The target was Replication factor A protein 3 from Mucorales.

Target sequence: MDKPTPRINSSLREKYIGQTVRVIGKLVSLSGDTAVLESTDNGQILVHVNGESRWGTDYIEVIGQVEPDFTLKEFKTTNLGNDFS

Starting antibody Fv, numbered sequentially along each chain: VH: EVQLQESGPSLVKPSQTLSLTCSVTGDSISRNAWSWIRKFPGNKLEYMGYIGIHGSTYYHPSLKSRISITRDTSKNQYYLQLNSVTTEDTATYYCARWDDDYWGQGTSVTVSS VL: DIVLTQSPATLSVTPGDSVSLSCRASQSIGSFLHWYQQKSHESPRLLIKYASQSISGIPSRFSGSGSGTDFTLSINSVETEDFGMYFCQQAFSSTQTFGGGTKLEIK

Structure prediction before any mutation:
């Protein structure tokens, strides 16, 4: 296994700038080309969506790159359903 | 054009429940997230909480034991309920679309015996 | 809670002056900072979101800059309709907070 994608919460974003990460969050808002997730530590994560992603459930896993402004550039989403954990 | 309007009582007695309604036109309540914010005398703003696009909620920890935000998508309305009010809850209450430029006009609520 | 400190508390200007309003966060919040204007007897009006993103319908004389802990709202060539309160808001945490405001008054 070469390099598993780390799962982080919102507080760790600064340490992972430029890296691809996994974030699980609760969908708060979806508008145009952005989504906002509430991370497990109650941080807000702005996701720049790739336009083809489906955001159909309350809980979403996002794989994306952490940007210097603490936003996430989305590569892939996975709908996790409407129950937590 | 999206418009929000708060309605409810302007005077509530201590220990009672404050109930406010936000009526939304020009947008579907189910397609967005919606907030309640209040402004105290002296121009201090407090973010109270929100209801998200799928109906889940977040509440400010200082209010969590006595706040409820709900919605009725068939009426295109969402609601604030604040239990056990005190005079410190006297404020102008705003409904607003989540982090957006659409706010209601505000409704002044006084908590007084 | 994340504390936002706005300065100055009051700023008196002549129309045509250019001004800068400061907002400082108690911890790094990336670019998760919004600016609002509130005139007397009006609701807050969003001017800038995410530190520097422009809002449709807001005059171009308003601009935002900064990241991390130090943020600035700039108004180039203040007009008489600009007086009122200015608030910053952080959206880094679900426990969102507002600054105490800067009052811009026409001299």
């Amino acid at each position: 296994m070469d390099k598993p994608t780390p799962r982080i919460n919102s507080s760790l974003r600064e340490k992972y700038i430029g890296q691809t990460v996994r974030v699980i969050g609760k969908l708060v808002s979806l508008s145009g080309d952005t989504a906002v997730l509430e991370s497990t530590d109650n941080g807000q994560i702005l996701v720049h969506v790739n336009g083809e992603s489906r955001w159909g459930t309350d809980y979403i896993e996002v794989i994306g790159q952490v940007e210097p402004d603490f936003t996430l550039k989305e590569f892939k989403t996975t709908n996790l359903g409407n129950d937590f954990s | 054009e999206v418009q929000l309007q708060e309605s409810g009582p302007s005077l509530v007695k201590p220990s009672q429940t404050l109930s406010l309604t936000c009526s939304v036109t020009g947008d579907s309540i189910s397609r967005n997230a919606w907030s309640w914010i209040r402004k105290f005398p002296g121009n201090k703003l407090e973010y109270m909480g929100y209801i998200g696009i799928h109906g889940s909620t977040y509440y400010h920890p200082s209010l969590k034991s006595r706040i409820s935000i709900t919605r009725d998508t068939s009426k295109n309305q969402y609601y604030l309920q604040l239990n056990s009010v005190t005079t410190e809850d006297t404020a102008t209450y705003y409904c607003a679309r989540w982090d957006d430029d659409y706010w209601g006009q505000g409704t002044s609520v006084t908590v007084s015996s | 809670d994340i504390v936002l400190t706005q300065s100055p508390a009051t700023l008196s200007v002549t129309p045509g002056d250019s001004v800068s309003l400061s907002c400082r966060a108690s911890q790094s919040i990336g670019s998760f900072l919004h600016w609002y204007q509130q005139k007397s007897h009006e609701s807050p009006r969003l001017l800038i979101k995410y530190a520097s993103q422009s809002i449709s319908g807001i005059p171009s004389r308003f601009s935002g800059s900064g990241s991390g802990t130090d943020f600035t709202l700039s108004i180039n060539s203040v007009e008489t309709e600009d007086f009122g309160m200015y608030f910053c808001q952080q959206a880094f945490s679900s426990t969102q907070t507002f600054g105490g405001g800067t009052k811009l008054e026409i001299k």

All structures and binding outcomes described here were computational predictions, and none was measured experimentally.

The first mutant combined VL F92W and S94Y. F92 had packed against target R13 and F70 and formed a backbone hydrogen bond with Q44, while S94 had hydrogen-bonded to target E38, N42 and Q44. Predicted affinity was far lower, and the starting design remained the template. No reliable binding mode emerged, so the new contacts were unknown. Larger rings may have crowded this part of the interface.

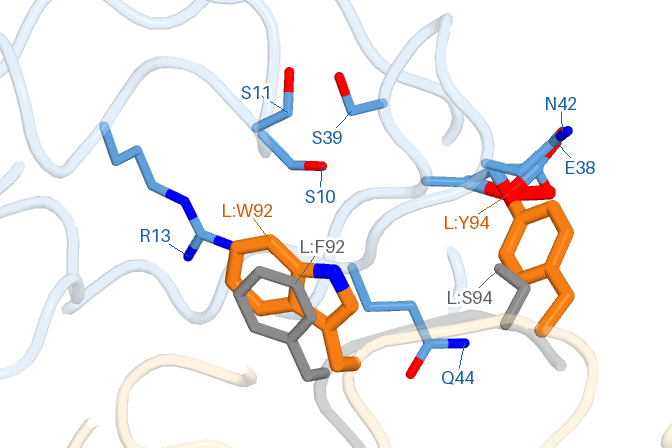
VL F92W and S94Y near target R13, E38, N42 and Q44, with old side chains gray, new ones orange and target residues blue. Each close-up shows one of several predicted models, with close polar atoms joined by dashes; the description keeps to bonds found in a majority of the models.

VL Y50A and S94K replaced a tyrosine resting on target L46 and the same hydrogen-bonding serine. The modelled interaction became much weaker, and the pair was discarded. Again the complex could not be placed with confidence. Both mutants had exchanged S94 for a long side chain, suggesting a need for something small there, although the accompanying mutations could also have been responsible.

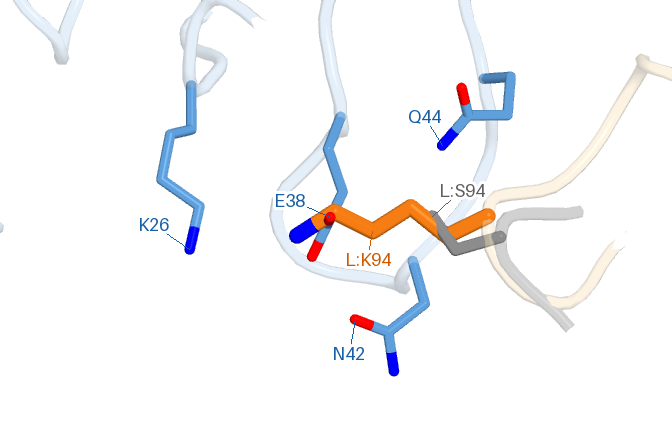
VL S94K, superimposed on the template's pose, near target K26, E38, N42 and Q44.

VH W98F changed the CDR-H3 residue that lay against target V28, S29, V36 and Q44. Predicted affinity rose, and this mutant became the template. Phenylalanine still reached target V28, V36 and Q44, while VH I53 picked up the contact with target S29. The smaller ring probably fitted this largely nonpolar strand surface more comfortably.

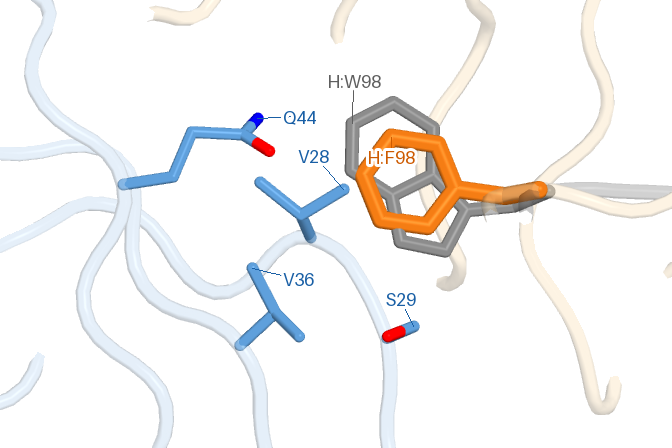
VH W98F beside target V28, S29, V36 and Q44.

In the next mutant, VH S56E accompanied VL S28D. The VH serine had contacted target K26, and the VL serine had only grazed target E14 and F70. The modelled interaction weakened, leaving the template unchanged. VL D28 packed against target F70 but lay near target E14, and VH E56 lay near target D58. Repulsion between like charges at either site could explain the loss.

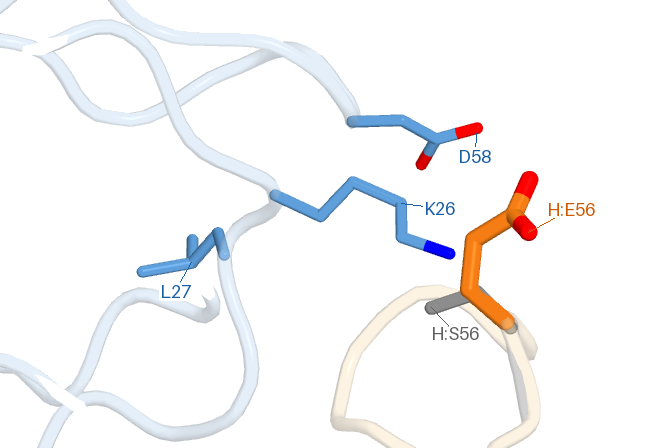
VH S56E near target K26, L27 and D58.

VH Y58W and D101A altered a tyrosine that touched target N42 and an aspartate with no persistent target contact. Predicted affinity was higher, and both mutations were carried forward. VH W58 packed against target E38 and hydrogen-bonded to N42, while VH A101 stayed out of contact. VL S93 gained hydrogen bonds to target N42, although VL S94 lost its bond to that residue's backbone and VL Q96 its bond to target Q44. The indole, with its broad face and hydrogen-bond donor, offered a plausible explanation, but removal of the charge may also have contributed.

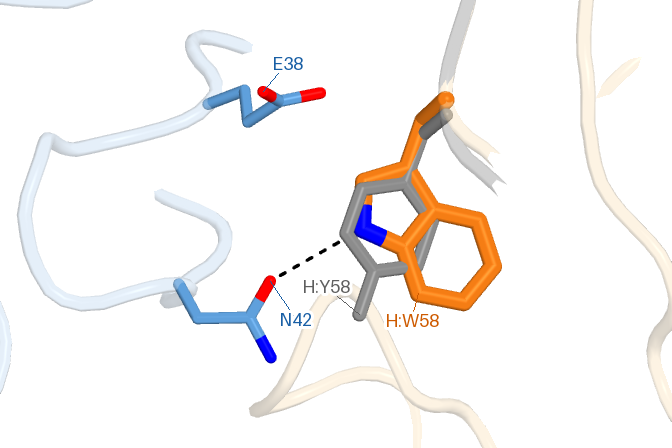
VH Y58W beside target E38 and N42.

VH H54D was then paired with VL F32Y. In the template, H54 contacted target T57 and D58 and hydrogen-bonded to the W55 backbone, while F32 lay against target L46, F70 and T71. A much weaker modelled interaction resulted, and neither mutation was kept. VH D54 formed a salt bridge with target K26 but sat close to target D58. VL Y32 added hydrogen bonds to target R13 and the backbone of L46 and F70, while VL F92 lost its packing on R13. Charge repulsion, or the cost of burying a hydroxyl, may have outweighed the new bonds.

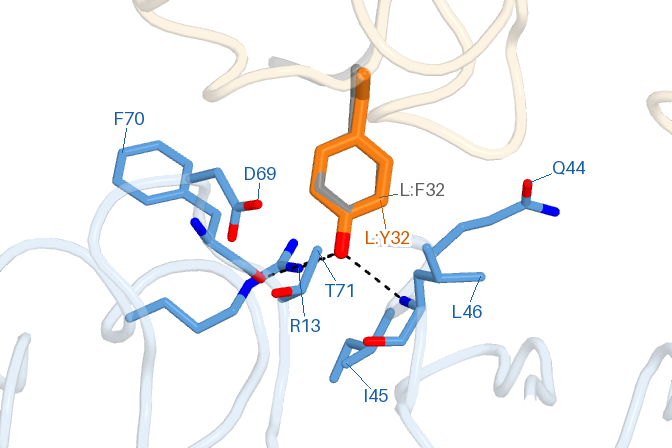
VL F32Y among target R13, L46, F70 and T71.

VH Y50K and VL F32L removed two aromatic rings: Y50 had packed on target V28 and hydrogen-bonded to E38 and Q44, and F32 had covered target L46, F70 and T71. Predicted affinity was essentially unchanged, and the template was retained. VH K50 preserved the contacts with target V28 and Q44, whereas VL L32 only brushed the surface. New hydrogen bonds from VL A91 and Q96 to target Q44 may have offset the losses.

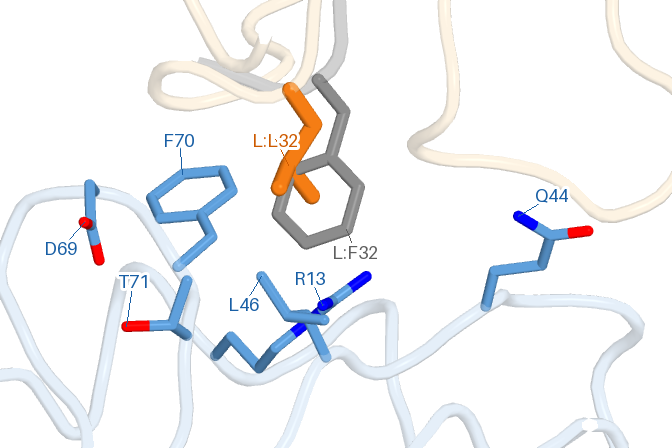
VL F32L near target R13, L46, F70 and T71.

VL F92Y and Q96N both fell in CDR-L3, where F92 contacted target R13, F70 and the Q44 backbone, and Q96 scarcely reached target Q44. The modelled interaction grew stronger, making this the new template. Both replacements kept their predecessors' contacts, and packing on target S29 passed from VH A33 to VH F98. These small differences did not explain the gain or show which mutation produced it.

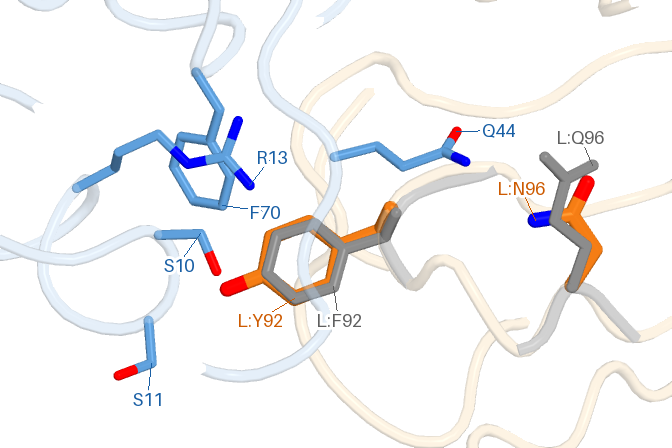
VL F92Y and Q96N near target R13, Q44 and F70.

VH A33T and S56E changed residues that touched target V28 and K26, respectively. Predicted affinity fell sharply, and the mutant was set aside. VH T33 hydrogen-bonded to the target V28 backbone, but VH I53 lost both its backbone bond and its packing there. VH E56 again approached target D58. The branched threonine may have displaced I53, with charge repulsion a possible further cost.

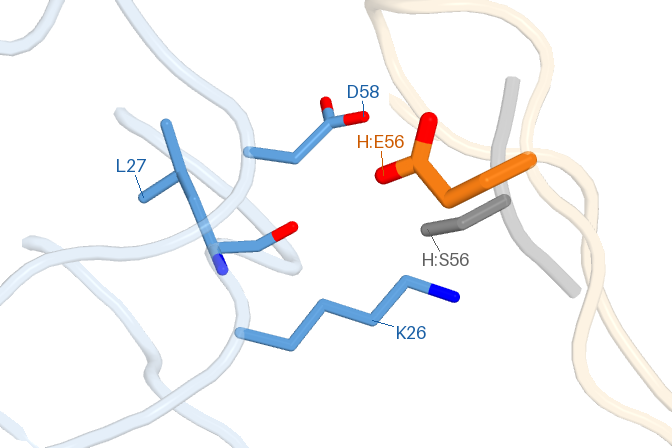
VH S56E beside target K26, L27 and D58.

The single mutation VL T95I replaced a threonine hydrogen-bonded to target N42. This lowered predicted affinity, so threonine was retained. Isoleucine made no lasting contact, and VH W58 also lost its hydrogen bond to target N42. The threonine hydroxyl probably helped organize the polar network around that asparagine.

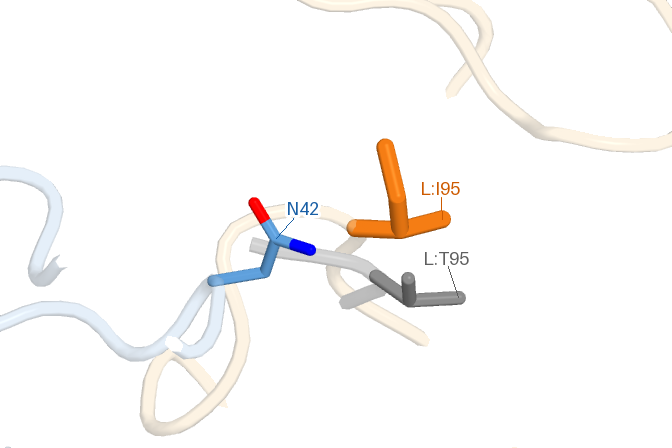
VL T95I near target N42.

VH A101L and VL S93N were tested together. A101 had no regular contact with the target, whereas S93 hydrogen-bonded to the side chain and backbone of target N42. The modelled interaction was about as strong as before, and the template stood. VH L101 remained out of contact. VL N93 bonded through its backbone to target Q44 instead, and VL A91 and N96 also gained bonds to Q44 as VL S94 lost its own. The loop apparently traded one set of polar contacts for a comparable one.

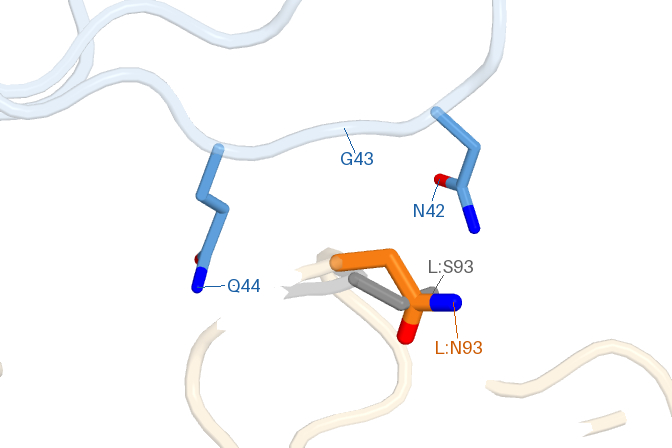
VL S93N near target N42, G43 and Q44.

VL F32A and Y92D substituted the rings that flanked target F70, with F32 also touching target L46 and T71, and Y92 touching R13 and Q44. Predicted affinity was much lower, and both mutations were dropped. VL A32 lost contact with the target. VL D92 formed a salt bridge with target R13 but gave up the F70 packing and Q44 backbone bond. An exposed ion pair was probably poor compensation for uncovering the hydrophobic patch.

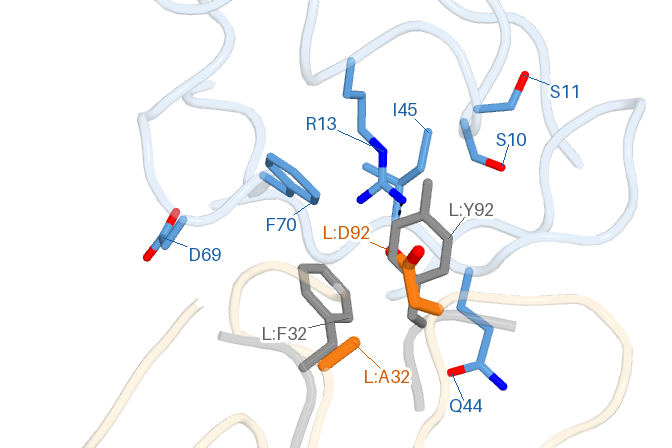
VL Y92D and F32A near target R13, Q44 and F70.

VL S31H and Y92M replaced a serine whose backbone bonded to that of target D69, and the tyrosine lying on target R13 and F70. The modelled interaction weakened greatly, so the template was kept. The prediction gave no dependable arrangement of the complex. Histidine may have been too bulky for the close backbone approach, or methionine may have lacked the flat surface needed.

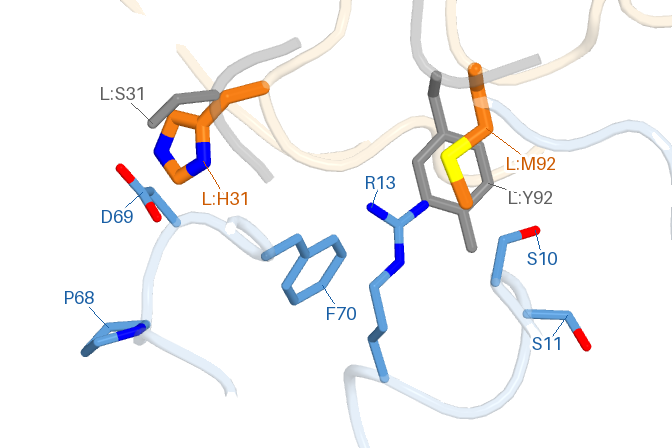
VL Y92M and S31H near target R13, D69 and F70.

VH F98R changed only the ring that then covered target V28, S29 and V36. Predicted affinity declined, and phenylalanine stayed. Arginine kept the target V28 contact and hydrogen-bonded to Q44, but no longer packed on S29 or V36. A flexible, charged side chain probably suited the valines less well than either aromatic residue had.

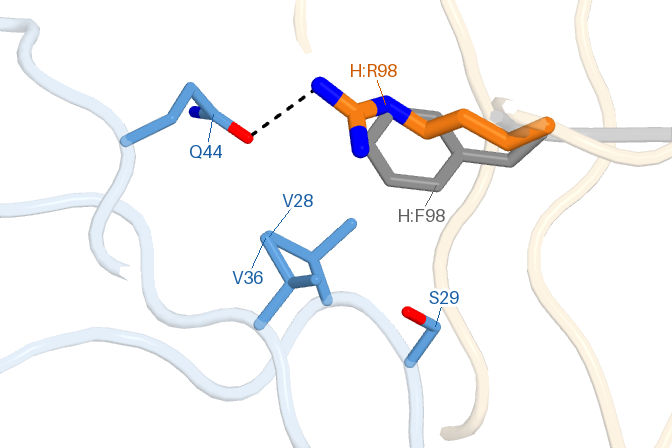
VH F98R beside target V28, S29, V36 and Q44.

VH F98W restored the original tryptophan over target V28, S29 and V36, while VL S31L altered the residue backbone-bonded to target D69. The outcome was a far weaker modelled interaction, and the mutant was not adopted. Its contacts could not be reliably assigned. Tryptophan had been less favorable earlier but had still allowed a defined complex, so suspicion also fell on the larger residue at VL 31.

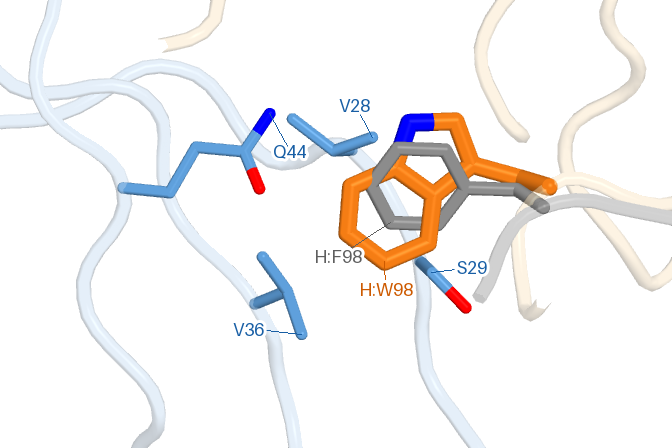
VH F98W near target V28, S29, V36 and Q44.

The best design overall carried VH Y58W, W98F and D101A with VL F92Y and Q96N. Its interface was modelled with confidence, and its predicted affinity was far higher than that of the starting design.

Final sequence: VH: EVQLQESGPSLVKPSQTLSLTCSVTGDSISRNAWSWIRKFPGNKLEYMGYIGIHGSTWYHPSLKSRISITRDTSKNQYYLQLNSVTTEDTATYYCARFDDAYWGQGTSVTVSS VL: DIVLTQSPATLSVTPGDSVSLSCRASQSIGSFLHWYQQKSHESPRLLIKYASQSISGIPSRFSGSGSGTDFTLSINSVETEDFGMYFCQQAYSSTNTFGGGTKLEIK

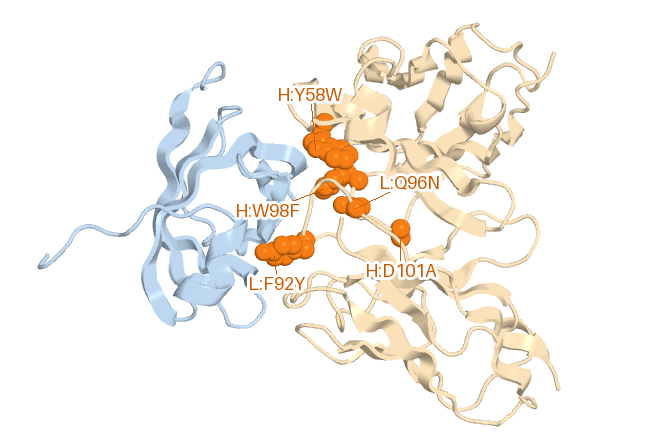
The final complex, with the target pale blue, the binder pale orange and side chains differing from the start shown as orange spheres.

Overall, the predictions favored nonpolar cover on two target patches, with hydrogen bonding between them. On target V28 and V36, phenylalanine at VH 98 outperformed tryptophan and arginine, alongside a small VH A33 and the backbone bond from VH I53. Around target R13, L46 and F70, the best design used VL Y92, F32 and Y50, although leucine at VL 32 was tolerated in one pairing. Target E38, N42 and Q44 were best met by VH W58 and Y50 and small polar residues at VL 93 to 95, with the clearest evidence for VL T95.

The predictions argued against acidic residues at VH 54 or 56, near target D58, and at VL 28, near target E14. They also disfavored enlarging VL S31 or S94 and removing both rings beside target F70, though all of these cautions rested on paired mutations. Added salt bridges or hydrogen bonds did not ensure higher predicted affinity when existing packing was lost.